# Substitutions at the interface of a minibinder and an ACT domain-containing protein

The starting design was a helical minibinder of 77 residues, modelled with its first and third helices against an ACT domain-containing protein.

Target sequence: MEPPVIVEPGSPVRQFAVMLPNRAGALAALVKLLRTSAIEVLGLSVQDSRDATIARLILSDPDTAEHIFIEKGIPHTTCDVIVVALRESGPGLLQCLDHLMGAETNIDFAYSLMPGPEGRSMLAMHVEDYEFAVTVLQTSGFKLMYQEDLSR

Starting design: SAIESEMAMNQARNAILMFLINEEGDMEATLRVIQGFIRDQNQENLDRLERFVNDMLEEFEDDELLIRARDLIREAQ

Predicted complex (target, then binder):
Amino acid sequence: MEPPVIVEPGSPVRQFAVMLPNRAGALAALVKLLRTSAIEVLGLSVQDSRDATIARLILSDPDTAEHIFIEKGIPHTTCDVIVVALRESGPGLLQCLDHLMGAETNIDFAYSLMPGPEGRSMLAMHVEDYEFAVTVLQTSGFKLMYQEDLSR
Amino acid sequence: SAIESEMAMNQARNAILMFLINEEGDMEATLRVIQGFIRDQNQENLDRLERFVNDMLEEFEDDELLIRARDLIREAQ
Repeated sequence: MEPPVIVEPGSPVRQFAVMLPNRAGALAALVKLLRTSAIEVLGLSVQDSRDATIARLILSDPDTAEHIFIEKGIPHTTCDVIVVALRESGPGLLQCLDHLMGAETNIDFAYSLMPGPEGRSMLAMHVEDYEFAVTVLQTSGFKLMYQEDLSR
Repeated sequence: SAIESEMAMNQARNAILMFLINEEGDMEATLRVIQGFIRDQNQENLDRLERFVNDMLEEFEDDELLIRARDLIREAQ
């Protein structure tokens, strides 16, 4: 018996990158803004560079977040990221990276998302060829998360 | 590896930042992440996390999580 073959892929997860001055006050101000918003923050990764701090965000309501950032004059960019659900235990990160490296897919950056009440960690990654990397990971048995899985 | 070390730092900082964002954050769960970091990471990474916690304390004065995190990191050194 054949399973249903129509599987609608979800939308890629939209990551925001907020460019901040290299000051603790700037990061704290972003935290205070997010604290007062109605938007659930699902992941936050802070990366310091020589000239700036980059706050990478994965949010439950990216459209509302974009409106707020524009309204507040907060410089930002967006990109599509792959999000995989990891098992609670074990080195799922290394296995994921090994599969992508075996497929010769470059990873520009990666960071973990905070596990929710479900107890499952998630890994966000930016890669050069989104569709190919999704195929590699799905074939290897990883559970991919899409924006619809994260949005309300 | 360098990737694993950076992921651990991100997990610890993300846990702290997420607690600061949420009005009803789970302090004990957040402290468990910090304790795991302290157990698993070298002195250089402990210094990095302590610096981050102190920076946040300047902006979130008297925050109980940040104070307890600072104290835990200091005790491990």

Helix 1 supplied most of the interface. Its N10, R13 and N14 hydrogen-bonded to the target strand spanning L44 to V46, while E4 and M7 on one side, and L17, M18 and I21 on the other, met largely hydrophobic surfaces. Binder D55 and E59 in helix 3, with F60 in the following loop, lay along the target helix bearing A24, G25, A28, V31 and K32.

Every structure and binding outcome here was computed; none was measured.

## 1. L20Y

The first design, L20Y, scored far below the starting sequence. Binder L20, in helix 1, had hydrogen-bonded to target R35 through its backbone, and with tyrosine the binder could not be placed reliably. Tyrosine offers the same backbone groups, so that bond does not explain the result; the larger ring may have been hard to accommodate.

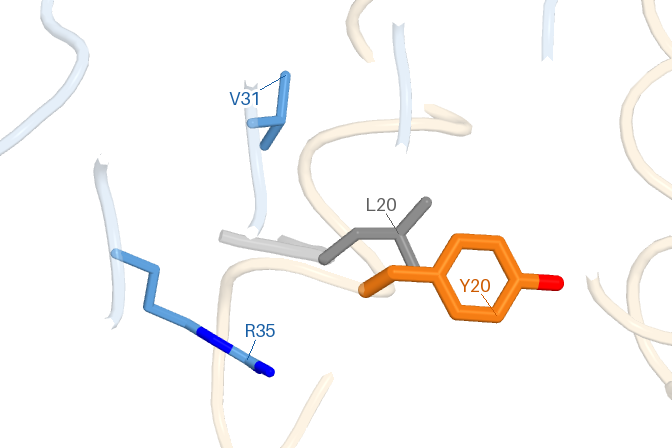
Binder L20Y near target V31 and R35, with the old side chain in gray, the new one in orange and target residues in blue. Only one of the repeated predictions is pictured each time, with dashes for its possible hydrogen bonds; some don't hold up in repeat predictions, and the text doesn't count them.

## 2. M7I

M7I was predicted to be harmless, though no improvement, and was not kept. In helix 1, the methionine had reached target L93, Y111, S112 and L123, whereas the shorter, branched isoleucine found no lasting partner. Other contacts shifted in both directions: binder N10 lost its bond to target S45, for example, while N14 gained one to the backbone of target V46. Such gains may have offset the losses.

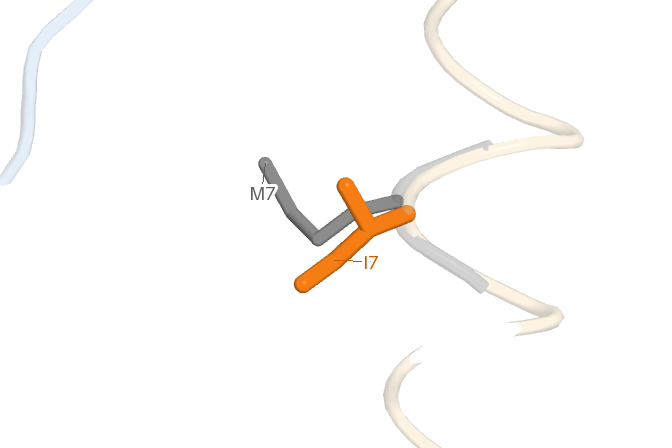
M7I, with the old binder superimposed on the new pose and no target residue near enough to draw.

## 3. F60W

The predicted effect of F60W was negative. The binder's loop phenylalanine had rested against target A28, V31 and K32, and tryptophan retained V31 and K32 but lost A28. Its fused rings may fit this helical surface less neatly than a phenyl group.

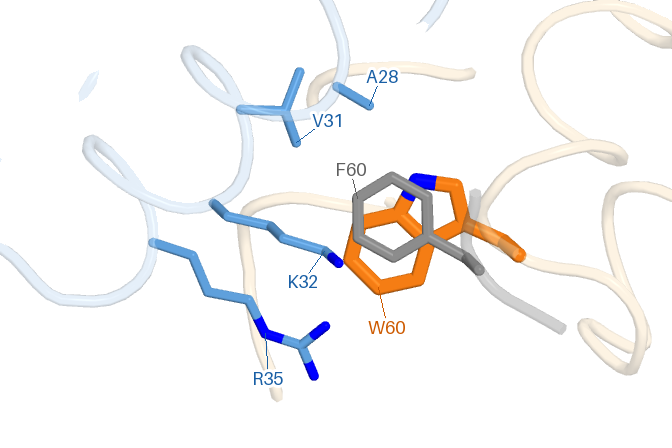
Binder F60W beside target A28, V31, K32 and R35.

## 4. F52N

Predicted affinity fell with F52N. Both side chains at this helix 3 position only grazed target L27, although binder E59 lost its contact with target G25 after the change. Exchanging a large hydrophobic ring for a small amide may have disturbed how helix 3 was seated.

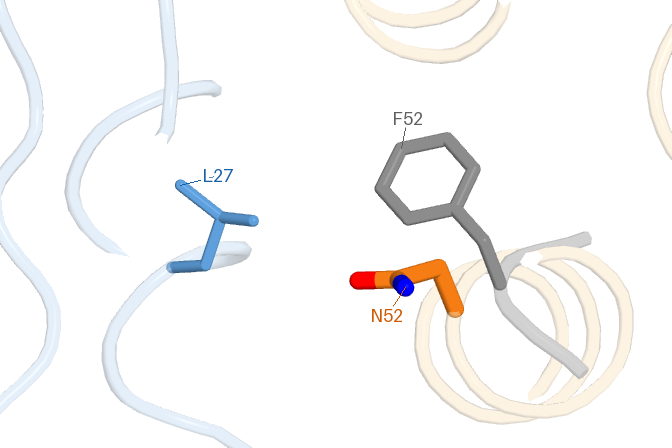
Binder F52N and target L27.

## 5. F52H/E59L

F52H/E59L was far inferior by the score to the starting sequence, still the best design so far. In helix 3, position 52 traded a marginal contact with target L27 for one with D48. Position 59 moved from target G25 and A28 to A28 and K32, and binder M56 also met A28. The pair made a hydrophobic site polar and removed a negative charge, and this design alone could not separate those effects.

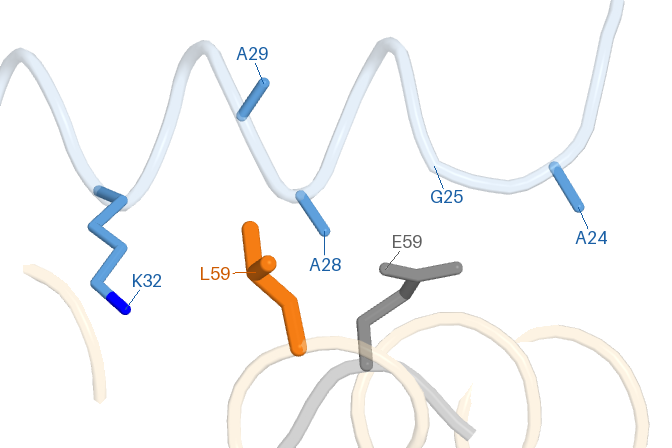
Binder E59L with target A24, G25, A28, A29 and K32.

## 6. I3W/N22H

I3W/N22H scored above the starting sequence, and both substitutions were carried forward. In the loop after helix 1, N22 had lacked a consistent partner, whereas histidine hydrogen-bonded to the backbone of target V41. Near the start of that helix, I3 had brushed target L97, and tryptophan was similarly peripheral at target A110. Binder E4 and M7 lost their contacts with target L94 and L93, respectively. The new bond is a plausible source of the gain, but neither substitution was introduced alone.

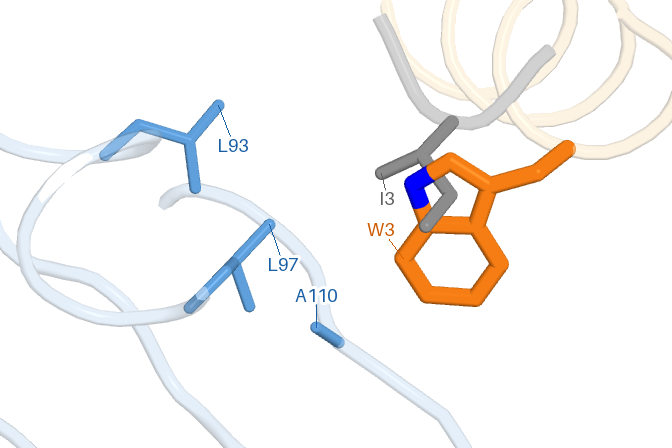
Binder I3W near target L93, L97 and A110.

## 7. F60H

With F60H, predicted affinity fell far below that of the best design so far, now I3W/N22H. There, binder F60 had covered target A28, V31, K32 and R35; histidine left the complex without a dependable arrangement. A smaller, polar ring is probably a poor match for alanine, valine and the hydrocarbon stems of lysine and arginine.

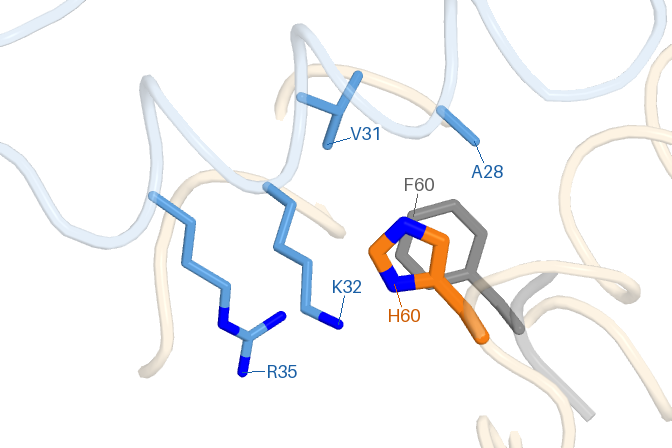
Binder F60H beside target A28, V31, K32 and R35.

## 8. R13M/L17K

R13M/L17K was predicted to be very harmful. In helix 1, R13 had lain against target V46, hydrogen-bonded to its backbone and formed a salt bridge with D48, while binder L17 had nestled among target L27, L44 and V46. No trustworthy placement emerged for the new design. Methionine cannot reproduce arginine's polar interactions, and lysine would bring charge into a hydrophobic patch, so either or both could have been responsible.

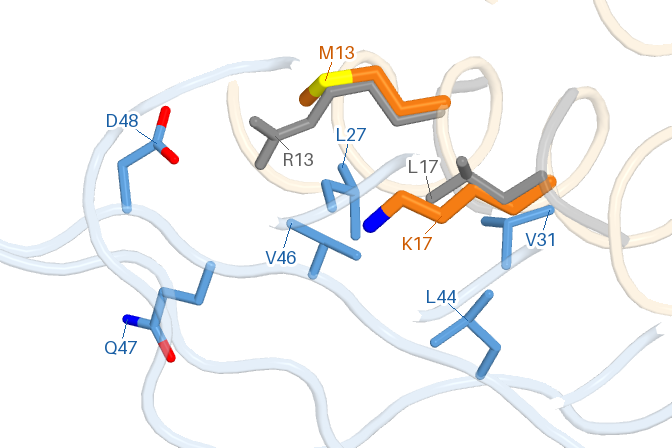
Binder R13M/L17K overlaid on the earlier design's pose, with target L27, V31, L44, V46, Q47 and D48.

## 9. E59L

On its own, E59L had a strongly negative predicted effect. The contacts do not explain this: like glutamate, leucine touched target G25 and A28 and bonded to K32 through its own backbone. An acidic residue may be preferred near that lysine, or on the surface of binder helix 3. The result suggests that E59L contributed to the decline in design 5.

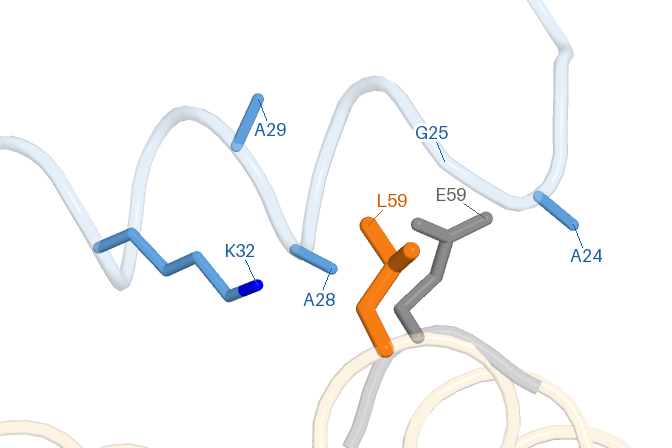
Binder E59L among target A24, G25, A28, A29 and K32.

## 10. R13N

R13N scored far below the best design so far. Asparagine kept none of arginine's interactions with target V46 and D48, and a new bond from binder N10 to the backbone of target S112 did not compensate. The short, polar side chain probably offered neither the reach for those polar bonds nor a nonpolar surface to cover V46.

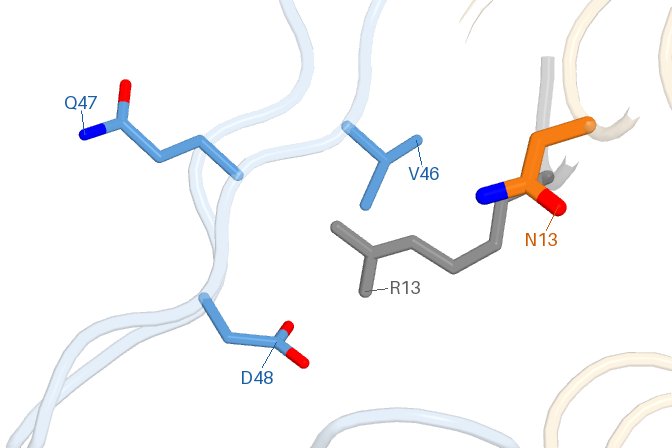
Binder R13N opposite target V46, Q47 and D48.

## 11. M56L/F60L

By the score, M56L/F60L was inferior to the best design so far. In helix 3, L56 settled against target A28, which methionine had only skimmed. Binder L60, however, retained only target K32, giving up A28, V31 and R35. Reduced coverage of the target helix may have outweighed the closer fit at position 56, although the two changes were not separated.

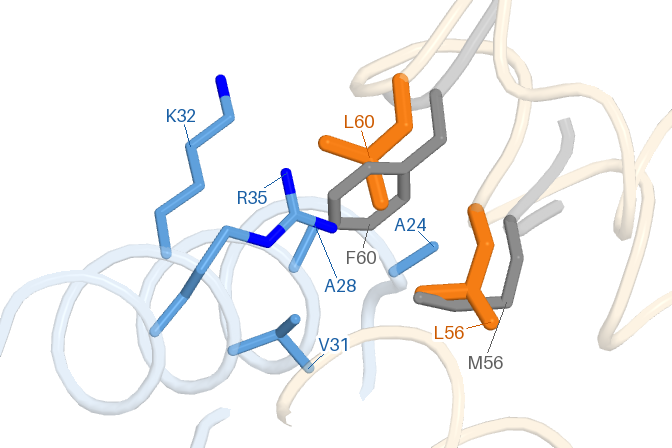
Binder M56L/F60L along target A24, A28, V31, K32 and R35.

## 12. N10H/L17V

Predicted affinity fell sharply with N10H/L17V, both in helix 1. Histidine leaned on target S45, where asparagine had been only loosely associated with S45 and V46. Valine kept target L44 and gained V31 but lost L27 and V46. Binder D55, E59 and F60 also lost contacts with the target helix. Shortening residue 17 may have altered the binder's seating, though the bulkier residue 10 could also have done so.

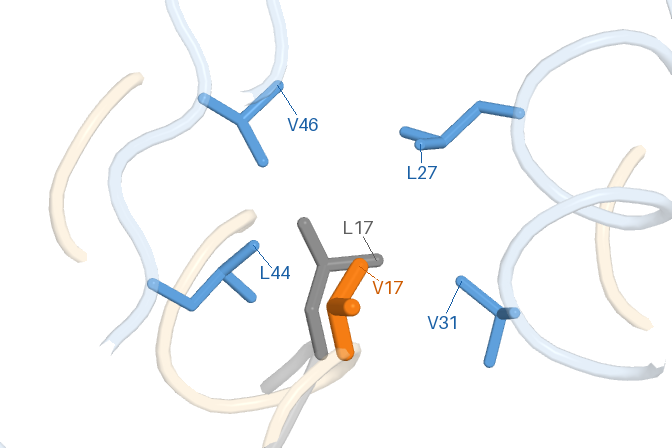
Binder L17V with target L27, V31, L44 and V46.

## 13. D55Y

D55Y was predicted to be harmful. The helix 3 aspartate had touched only target A24, whereas tyrosine spread over R23, A24 and L27 and hydrogen-bonded to the backbones of R23 and A24. Binder W3 also gained contact with target L97. These additions leave the decline unexplained and show that a more extensive interface need not score higher.

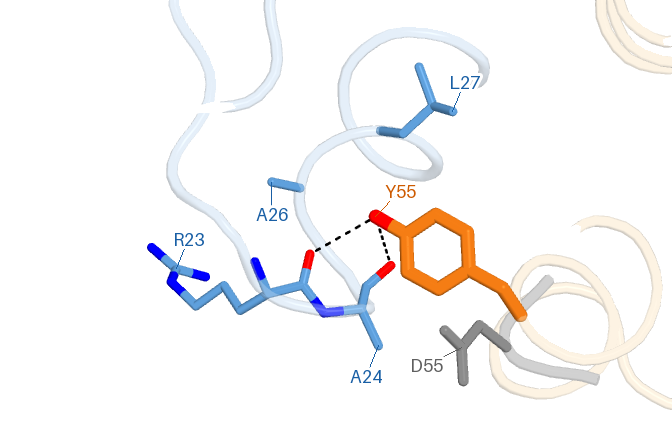
Binder D55Y near target R23, A24, A26 and L27.

## 14. M18W/F60L

The M18W/F60L design scored far below the best design so far. In helix 1, M18 had contacted target V41 and L44; tryptophan kept V41 but exchanged L44 for L42 and M114. Binder L60 again held only target K32. The drop exceeded that of design 11, which could reflect a cost of tryptophan's bulk here or some compensation by M56L there.

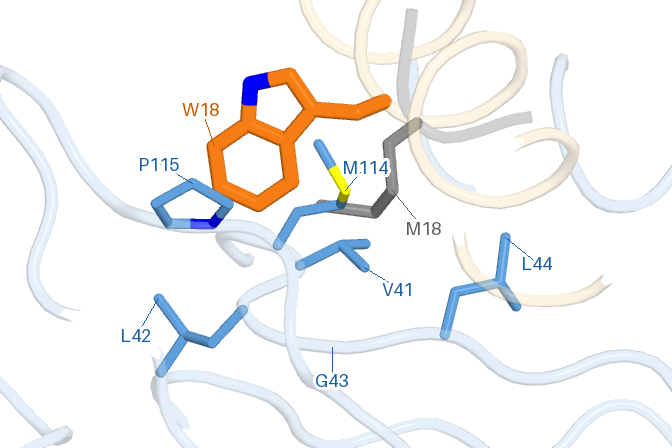
Binder M18W beside target V41, L42, G43, L44, M114 and P115.

## 15. N14Q

Predicted affinity rose with N14Q, which joined I3W/N22H in the best design so far. From the middle of helix 1, asparagine had hydrogen-bonded to the backbones of target L44 and V46. Glutamine, longer by a methylene group, bonded to those of L44 and S112 and lay against L44 and M114. Its reach probably helped by bridging two target strands. Binder Q11 also gained a bond to target S112, while M7 and N10 closed against target L93 and S45, respectively.

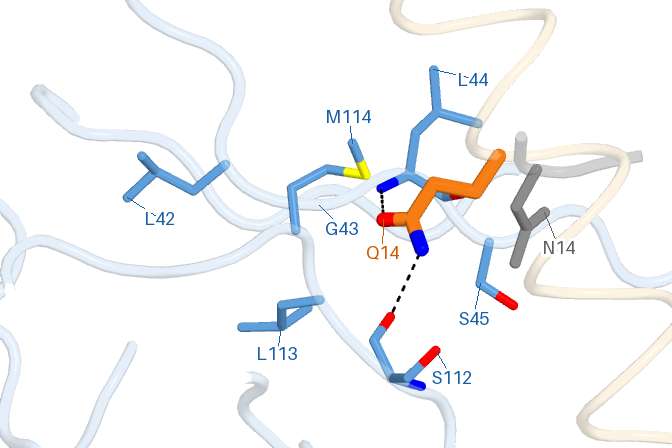
Binder N14Q with target L42 to S45 and S112 to M114.

## 16. H22V

H22V had a negative predicted effect on the design carrying N14Q. Valine, whose side chain cannot hydrogen-bond, lost the binder loop's link to the backbone of target V41 and made no lasting replacement. Binder M18 and F60 also withdrew from target L42 and R35, respectively. Since W3 was unchanged, this supports a contribution from histidine in design 6.

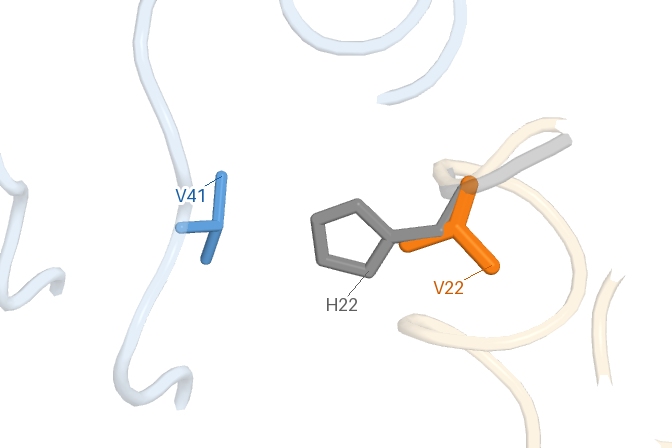
Binder H22V and target V41.

## 17. R13V

R13V scored about level with the best design so far, and arginine was retained. Valine preserved the nonpolar contact with target V46 without the backbone bond or the D48 salt bridge. Elsewhere, binder M56 gained target A24 and binder F52 lost target L27. The contrast with R13N suggests that covering V46 mattered more than charge, although N14Q, absent from that earlier design, may have made the position more tolerant.

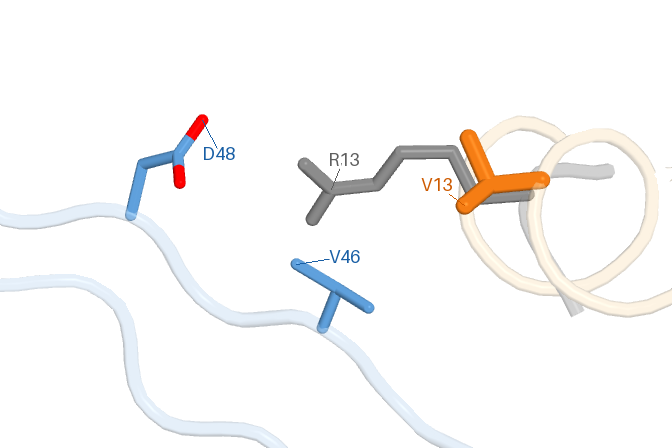
Binder R13V opposite target V46 and D48.

## 18. F60W

F60W, now in the presence of I3W/N14Q/N22H, was again inferior by the score. Tryptophan kept target A28, V31 and K32 but lost R35, which formed a salt bridge with binder E23 instead; binder N10 also loosened against target S45. In both backgrounds, the larger ring gave up part of phenylalanine's footprint, consistent with a poorer match in shape.

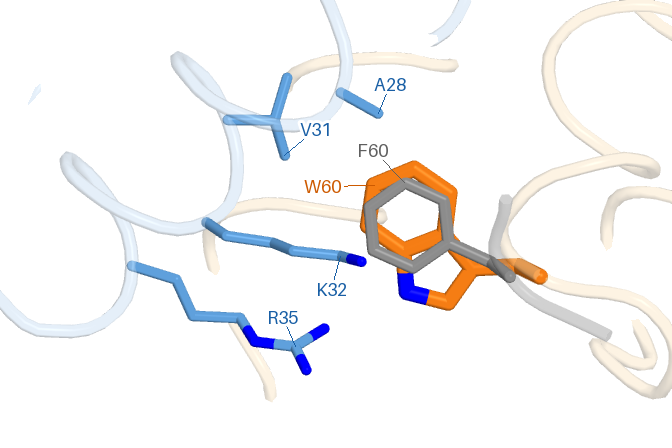
Binder F60W with target A28, V31, K32 and R35.

## The best design and the target's preferences

The best design overall carried I3W/N14Q/N22H. It scored far above the starting sequence, and its interface was predicted with confidence.

Final design: SAWESEMAMNQARQAILMFLIHEEGDMEATLRVIQGFIRDQNQENLDRLERFVNDMLEEFEDDELLIRARDLIREAQ

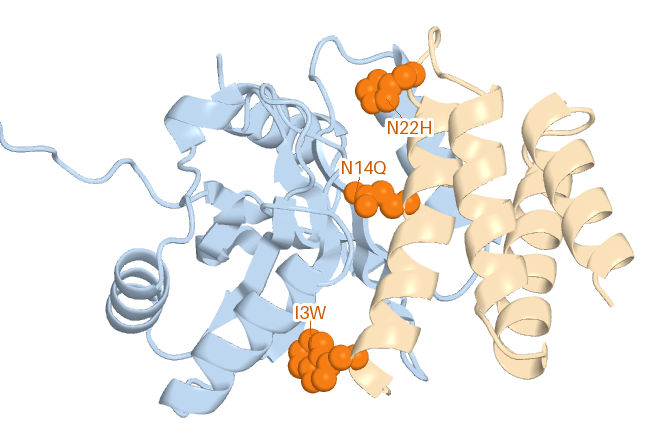
The final complex, with the target in pale blue, the binder in pale orange and the side chains changed by I3W/N14Q/N22H as orange spheres.

The predictions favored a binder whose polar side chains reached the target backbone: glutamine at position 14 for target L44 and S112, and histidine at 22 for target V41. Binder position 13 appeared to need a side chain that covered target V46, as arginine and valine did and asparagine did not.

Hydrophobic residues carried much of the remaining interface. Binder L17, M18 and I21 occupied the surface around target L27, V31, V41 and L44, and phenylalanine at binder position 60 suited target A28, V31, K32 and R35 better than tryptophan or histidine. Binder position 7 tolerated isoleucine, and the separate value of W3 remained unresolved.

The predictions also favored retaining binder L20, F52, D55 and E59 despite their modest contacts, and so avoiding tyrosine at 20 or 55, a polar residue at 52 and leucine at 59. Lysine or valine at 17, histidine at 10, tryptophan at 18 and leucine at 60 were disfavored less conclusively, since each appeared only alongside another substitution.